# Side-chain edits in a minibinder against a Psychrobacillus YpoC-like protein

A phenylalanine projects from one helix of the target, a YpoC-like domain-containing protein from Psychrobacillus, into a site lined with polar and charged residues. A helical minibinder of 75 residues is modelled against this surface. Every gain, loss and lack of effect described here, like every structure, is estimated by computation and not measured.

Target sequence: MSKLKKEDFVGLFAKWSELRDEIQAHYKKRNNGSNDLMEKGIDLLNELIDLADGTCPLNYQERFTFIKQNYKTFAAFRQLDELFKETEKKLALRFIMESRKP

Starting binder: MKELDEILKFVERMKERDEEVYREAKKAYEQMRSYYERGQLKPFILKSVLDELLERAKDVGMGEEFERLVRRLFG

All edits are made in the binder. Each mutant is built from, and compared with, the incumbent, meaning the best design up to that point.

## The first and second binder helices

The first mutant carries K15R, at a lysine of the first helix that has no stable contact with the target. The edit is predicted to be tolerated, and the starting design remains the incumbent. Arg15 likewise finds no lasting partner, which probably explains the neutral result, although a salt bridge appears elsewhere between binder Lys47 and target Glu82.

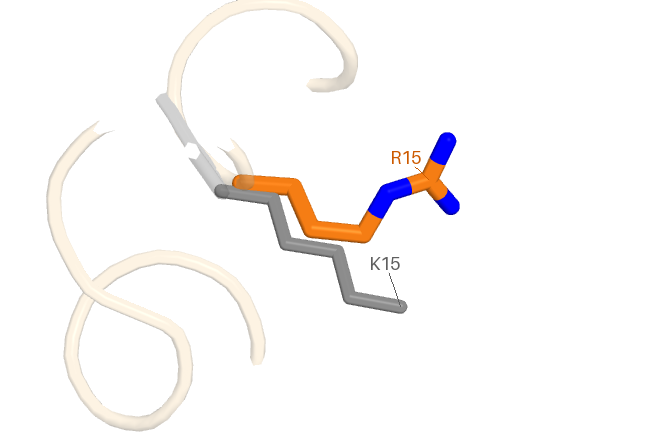
K15R, with no target residue near enough to draw; close-ups show the old side chain in gray, the new one in orange and target residues in blue. Only one of the repeated predictions is pictured each time, with dashes for its possible hydrogen bonds; only those that persist from model to model count as bonds in the text.

E24T replaces a glutamate of the second helix that forms a salt bridge with target Arg30. It is predicted to be severely damaging and is discarded. The binder can no longer be placed reliably on the target, so no new contacts can be described. Threonine has neither the charge nor the reach of glutamate, suggesting that the ion pair helps to position the binder.

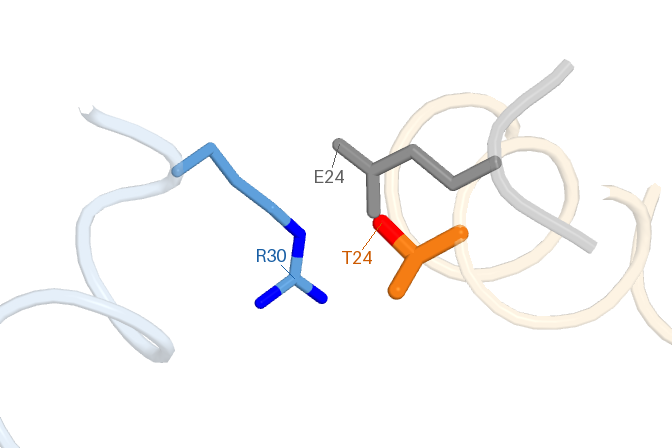
E24T beside target Arg30.

Further along that helix, Q31N shortens a glutamine that hydrogen-bonds to target Asn70. This edit is predicted to be strongly advantageous, and the mutant becomes the incumbent. Asn31 keeps the hydrogen bond, while binder Asp51 gains packing against target Arg78 and binder Glu52 against target Ala75. An amide shorter by one methylene may let the proteins sit closer without giving up the polar interaction.

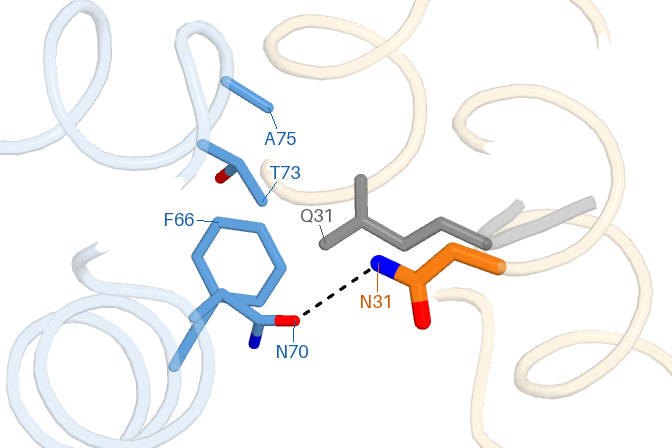
Q31N with target Phe66, Asn70, Thr73 and Ala75.

## Around target Arg30 and Phe66

D59F puts an aromatic ring in place of a third-helix aspartate that pairs with target Arg30. The exchange is predicted to be tolerated, leaving the incumbent as it is. Phe59 rests against target Lys28, and binder Arg56 no longer lies near the like charge of target Arg30. New packing and reduced repulsion may roughly repay the lost salt bridge.

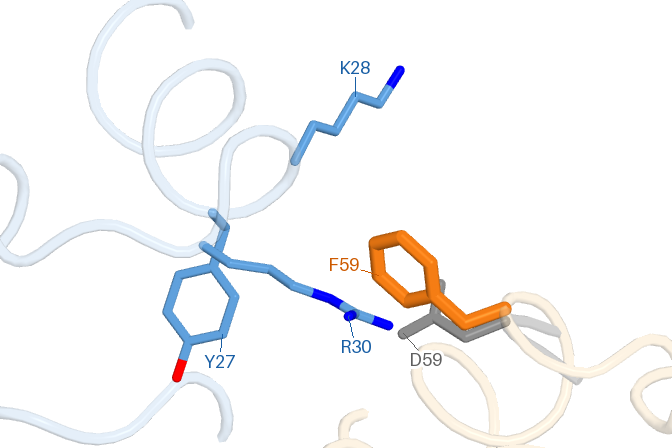
D59F with target Tyr27, Lys28 and Arg30.

The next mutant combines Y35F and K47R. Binder Tyr35, in the second helix, lies against target Phe66 and hydrogen-bonds to target Asn70, whereas binder Lys47, in the third, sits near the positive charge of target Arg78. The pair is predicted to be highly damaging and is dropped. No dependable model of the complex emerges. Phenylalanine lacks the hydrogen-bonding hydroxyl, and arginine keeps the unfavorable charge on a larger group, so either edit could be responsible.

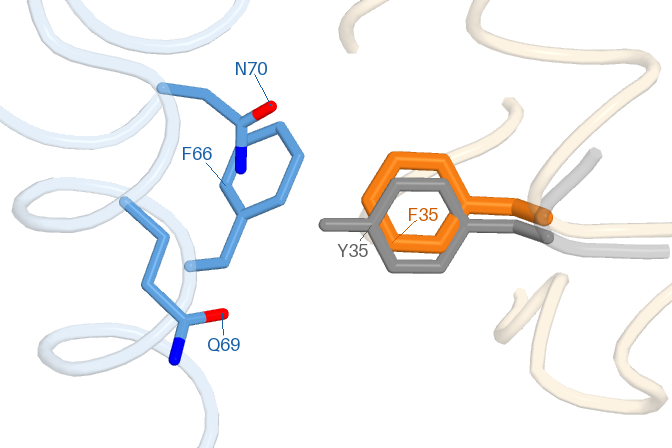
Y35F with target Phe66, Gln69 and Asn70.

I7V, V21T, I45A and V49F are introduced together. Binder Ile7, in the first helix, has no persistent target contact, and Val21, in the second, only grazes target Arg30. On the third helix, Ile45 leans on target Phe66 and Val49 just reaches target Ala75. The combination is predicted to be advantageous, and all four edits are carried forward. Thr21 now hydrogen-bonds to target Arg30, against which binder Asp59 also packs. Phe49 spans target Phe66 and Ala75, Ala45 still touches Phe66, and Val7 remains without a partner. The smaller residue at 45 plausibly leaves room for a ring one turn away, although no edit can be credited individually.

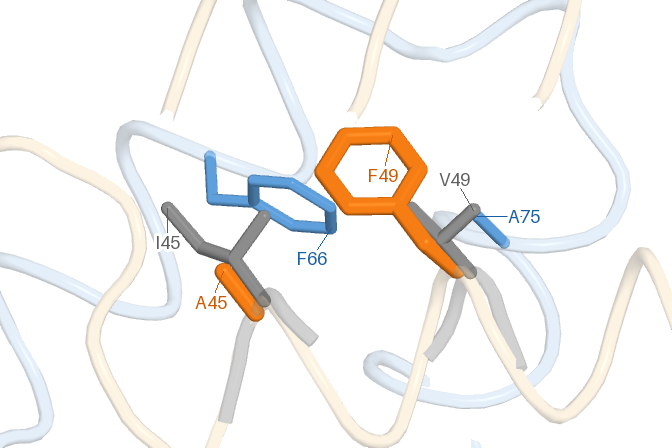
V49F and I45A facing target Phe66 and Ala75.

T21Q and E52Q alter the threonine bonded to target Arg30 and a third-helix glutamate that contacts target Phe74 and Ala75 and hydrogen-bonds to the Ala75 backbone. This mutant is predicted to be strongly damaging and is not kept. Gln21 touches the arginine but loses the hydrogen bond, while Gln52 retains the glutamate's contacts. The missing bond may matter, as may a weaker, uncharged acceptor at 52, but the contacts do not fully explain so large a decline.

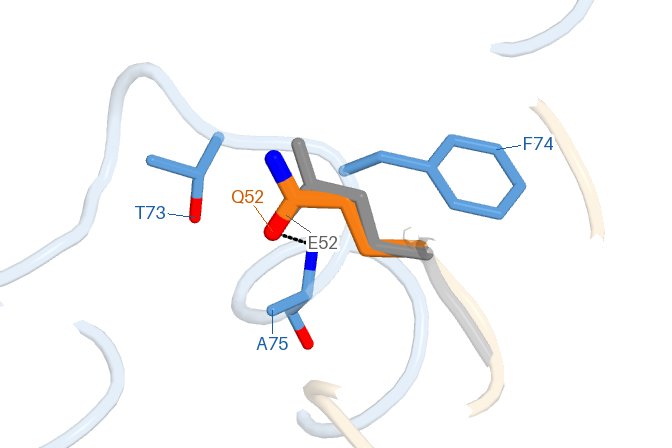
E52Q with target Thr73, Phe74 and Ala75.

## The third binder helix and the surface around target Gln79

F44H changes a phenylalanine early in the third helix that nestles among target Glu62, Arg63, Phe66 and Gln79, with its backbone hydrogen-bonded to Gln79. The edit is predicted to be damaging, so Phe44 stays. His44 keeps the backbone bond and adds a side-chain bond to target Gln79, but packs only against Arg63 and Phe66. Binder Asp59 also loses its packing against target Arg30. Broad coverage by a nonpolar ring appears to be worth more here than an extra polar bond.

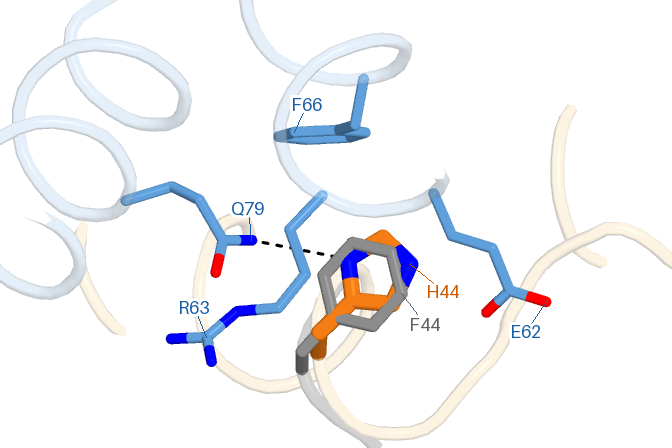
F44H among target Glu62, Arg63, Phe66 and Gln79.

Another mutant carries E20R, F44K, D51P and D59Q. Binder Glu20, in the second helix, brushes target Arg30, and Phe44 occupies the patch just described. Binder Asp51 and Asp59 pack and form salt bridges with target Arg78 and Arg30, respectively, with Asp51 also near the negative charge of target Glu82. The set is predicted to be severely damaging and is rejected. The binding geometry becomes uncertain. Possible causes include a more positive surface facing the target's arginines, loss of the aromatic ring and a proline within a helix.

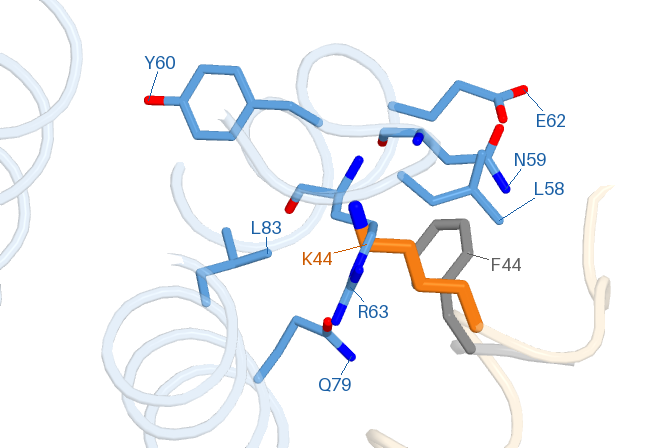
F44K, with the mutant superimposed on the earlier design's pose, near target residues including Tyr60, Glu62, Arg63 and Gln79.

K42D, S48Q, E55M and D59N extend from a loop along the third helix. Binder Lys42 pairs with target Glu62, and binder Ser48 fits against target Phe66 and Ala75 while hydrogen-bonding to Gln79. Binder Glu55 lies on target Phe74, and Asp59 pairs with target Arg30. Together the edits are predicted to be highly damaging, and the incumbent stands. With no trustworthy placement to inspect, charge reversal opposite target Glu62 and crowding at binder position 48 remain only plausible explanations.

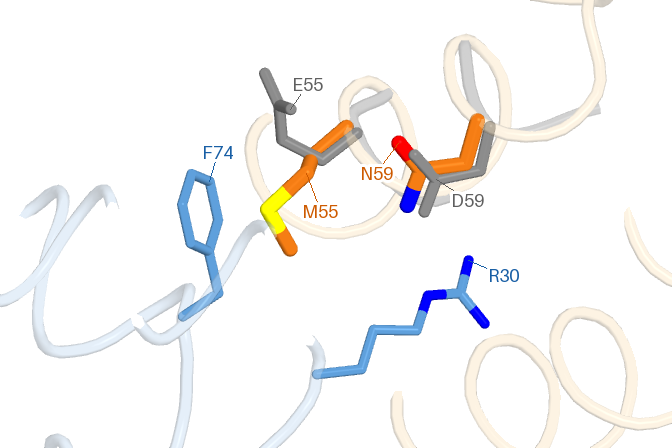
D59N and E55M, overlaid on the earlier design's pose, with target Arg30 and Phe74.

S48N alone enlarges the serine lying between target Phe66, Ala75 and Gln79. It is predicted to be damaging and is set aside. Asn48 preserves the serine's contacts, adding packing against target Gln79 and a hydrogen bond to target Glu82, but the backbone of binder Phe44 loses its bond to Gln79. The larger side chain may gain its contacts by disturbing a better arrangement next door.

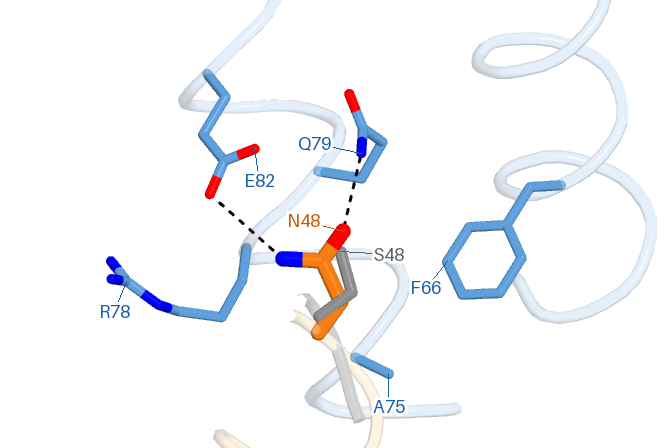
S48N with target Phe66, Ala75, Arg78, Gln79 and Glu82.

Y35W and S48D change the same serine along with the tyrosine that, in the incumbent, touches target Phe66 and hydrogen-bonds to both Gln69 and Asn70. The double mutant is predicted to be strongly damaging and goes no further. It adopts no well-defined position on the target. Tryptophan may fail to reproduce the hydroxyl's bonds, and aspartate may bring bulk and charge into a confined space, but the effects cannot be separated.

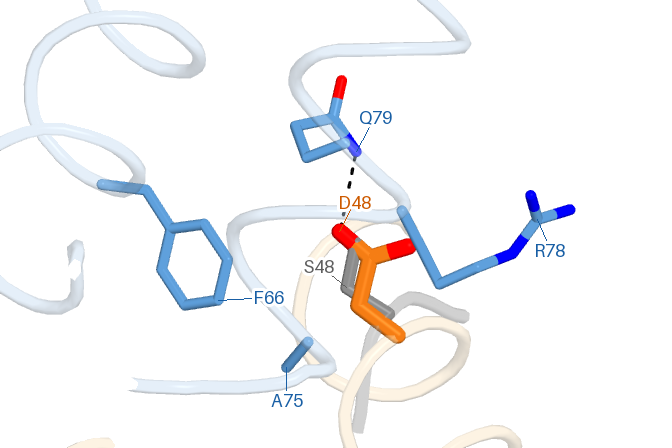
S48D with target Phe66, Ala75, Arg78 and Gln79.

## The surface around target Phe74 and Ala75

E52V and E55H replace two binder glutamates that lie against target Phe74, of which Glu52 also contacts target Ala75 and bonds to its backbone. The edits are predicted to be severely damaging, and neither is retained. The modelled complex is too uncertain to assign contacts. Valine's side chain cannot accept a hydrogen bond, which offers one explanation, though the histidine may contribute.

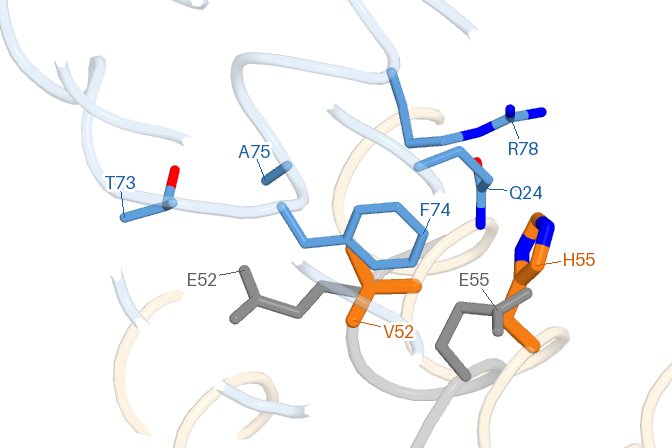
E52V and E55H with target Gln24, Thr73, Phe74, Ala75 and Arg78.

F44Y, D51E, E52L and E55F alter those two glutamates, the ring beside target Arg63 and Phe66, and the aspartate paired with target Arg78. This mutant is predicted to be highly damaging and is also discarded. Again no reliable binding mode results. Added hydrophobic bulk near target Phe74 may be a poor substitute for the hydrogen bond from position 52, although any of the four edits could be involved.

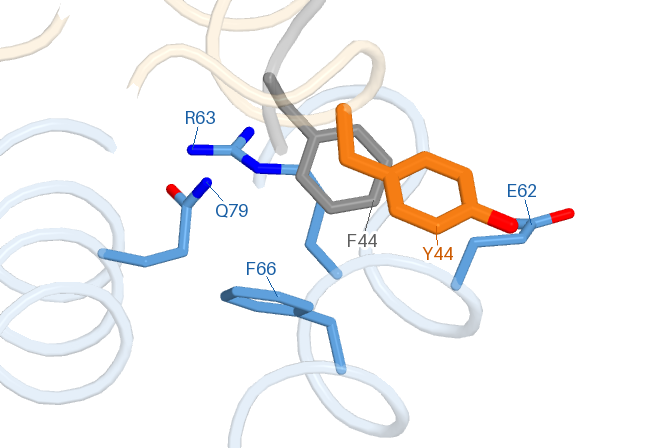
F44Y with target Glu62, Arg63, Phe66 and Gln79.

S48V puts a branched, nonpolar residue in place of the serine that touches target Phe66 and Ala75 and bonds to Gln79. The single edit is predicted to be strongly damaging, and Ser48 is kept. The binder's position can no longer be established. Taken with S48N, this suggests that the site needs both small size and a hydrogen-bonding group.

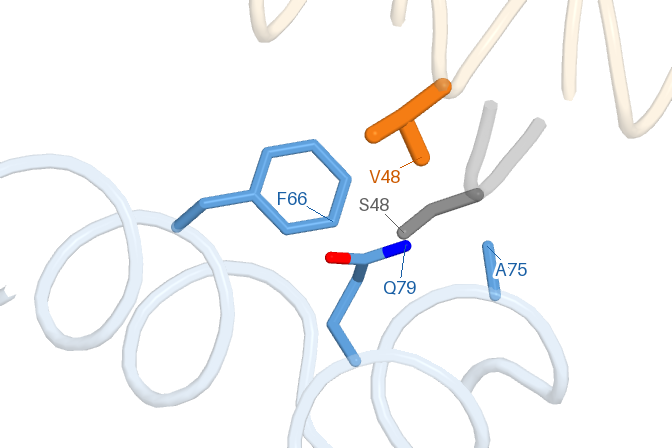
S48V with target Phe66, Ala75 and Gln79.

## The far end of the third helix and its neighbors

R56K and D59F both face target Arg30, where binder Arg56 brings a like charge close and Asp59 supplies packing and a salt bridge. The pair is predicted to be advantageous and gives a new incumbent. Phe59 packs against target Arg30, while Lys56 remains near that positive charge. D59F alone is neutral on an earlier background, where the ring meets target Lys28. The smaller lysine may help the ring settle against the arginine, but the edits adopted in between could also play a part.

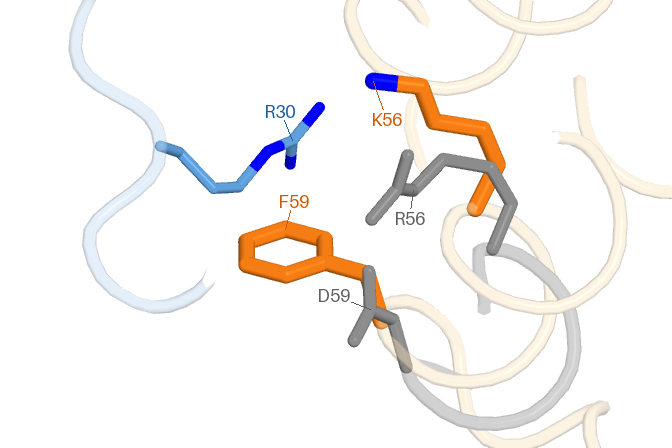
D59F and R56K beside target Arg30.

The mutant with E24D, D51N, E52F and F59Q changes the acids paired with target Arg30 and Arg78, the glutamate at target Phe74 and Ala75, and the new ring on Arg30. It is predicted to be severely damaging and is not adopted. No convincing complex is obtained. Shorter reach at 24, lost charge at 51, a lost acceptor at 52 and reduced packing at 59 are all candidate causes.

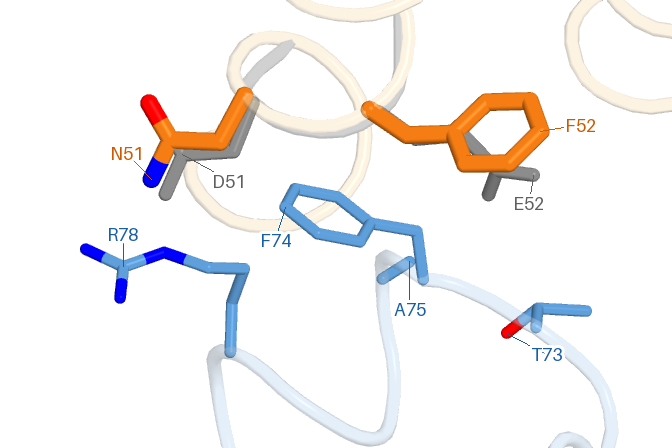
E52F and D51N, superimposed on the earlier design's pose, with target Thr73, Phe74, Ala75 and Arg78.

E52D and V60A shorten the glutamate that contacts target Phe74 and Ala75 and a third-helix valine with no consistent target contact. These edits are predicted to be advantageous, and both are kept. Asp52 preserves the packing and the bond to the target's Ala75 backbone, and Ala60 gains no partner. A shorter carboxylate may hold the same bond with less loss of flexibility, but the unchanged contacts do not reveal which edit helps.

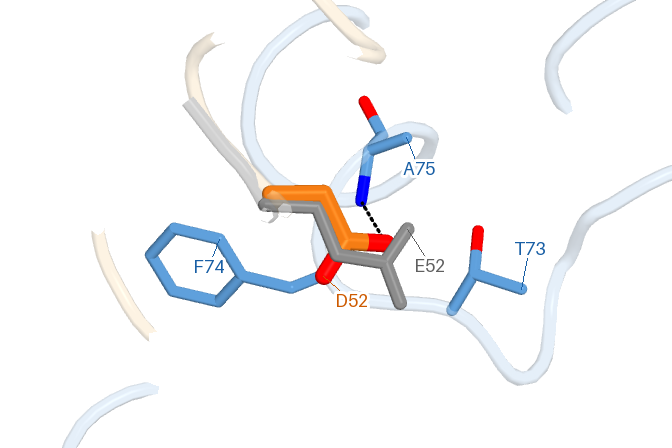
E52D with target Thr73, Phe74 and Ala75.

## The whole interface

The best design overall carries I7V, V21T, Q31N, I45A, V49F, E52D, R56K, D59F and V60A, a set predicted to be strongly advantageous relative to the start.

Final binder: MKELDEVLKFVERMKERDEETYREAKKAYENMRSYYERGQLKPFALKSFLDDLLEKAKFAGMGEEFERLVRRLFG

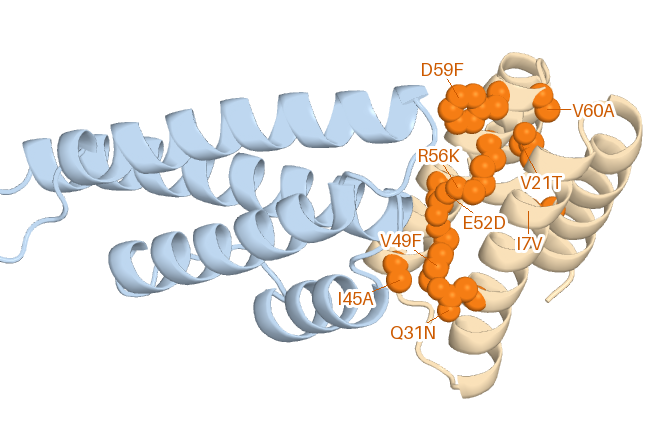
The final complex, with the target in pale blue, the binder in pale orange and side chains that differ from the start as orange spheres.

The predictions favor a binder that surrounds target Phe66 with aromatic rings: Phe44, Phe49 beside a small Ala45, and Tyr35, which also bonds to target Gln69 and Asn70. Among these rings they favor short polar side chains, namely Asn31 for target Asn70, Ser48 for target Gln79 and Asp52 for the backbone of target Ala75. Target Arg30 is best met by the charge of binder Glu24, the hydroxyl of Thr21 and the ring of Phe59. Binder Lys42 and Asp51 complement target Glu62 and Arg78, and binder Glu55 covers target Phe74. Single edits support the choices at 24, 31, 44 and 48, whereas the others rest on combined edits and modelled contacts.

The clearest things to avoid, according to the predictions, are giving up the salt bridge at 24, enlarging Ser48 and trading Phe44 for a more polar ring. Mutants that remove the carboxylate at 52 or replace Tyr35 also fare poorly, though always in the company of other edits.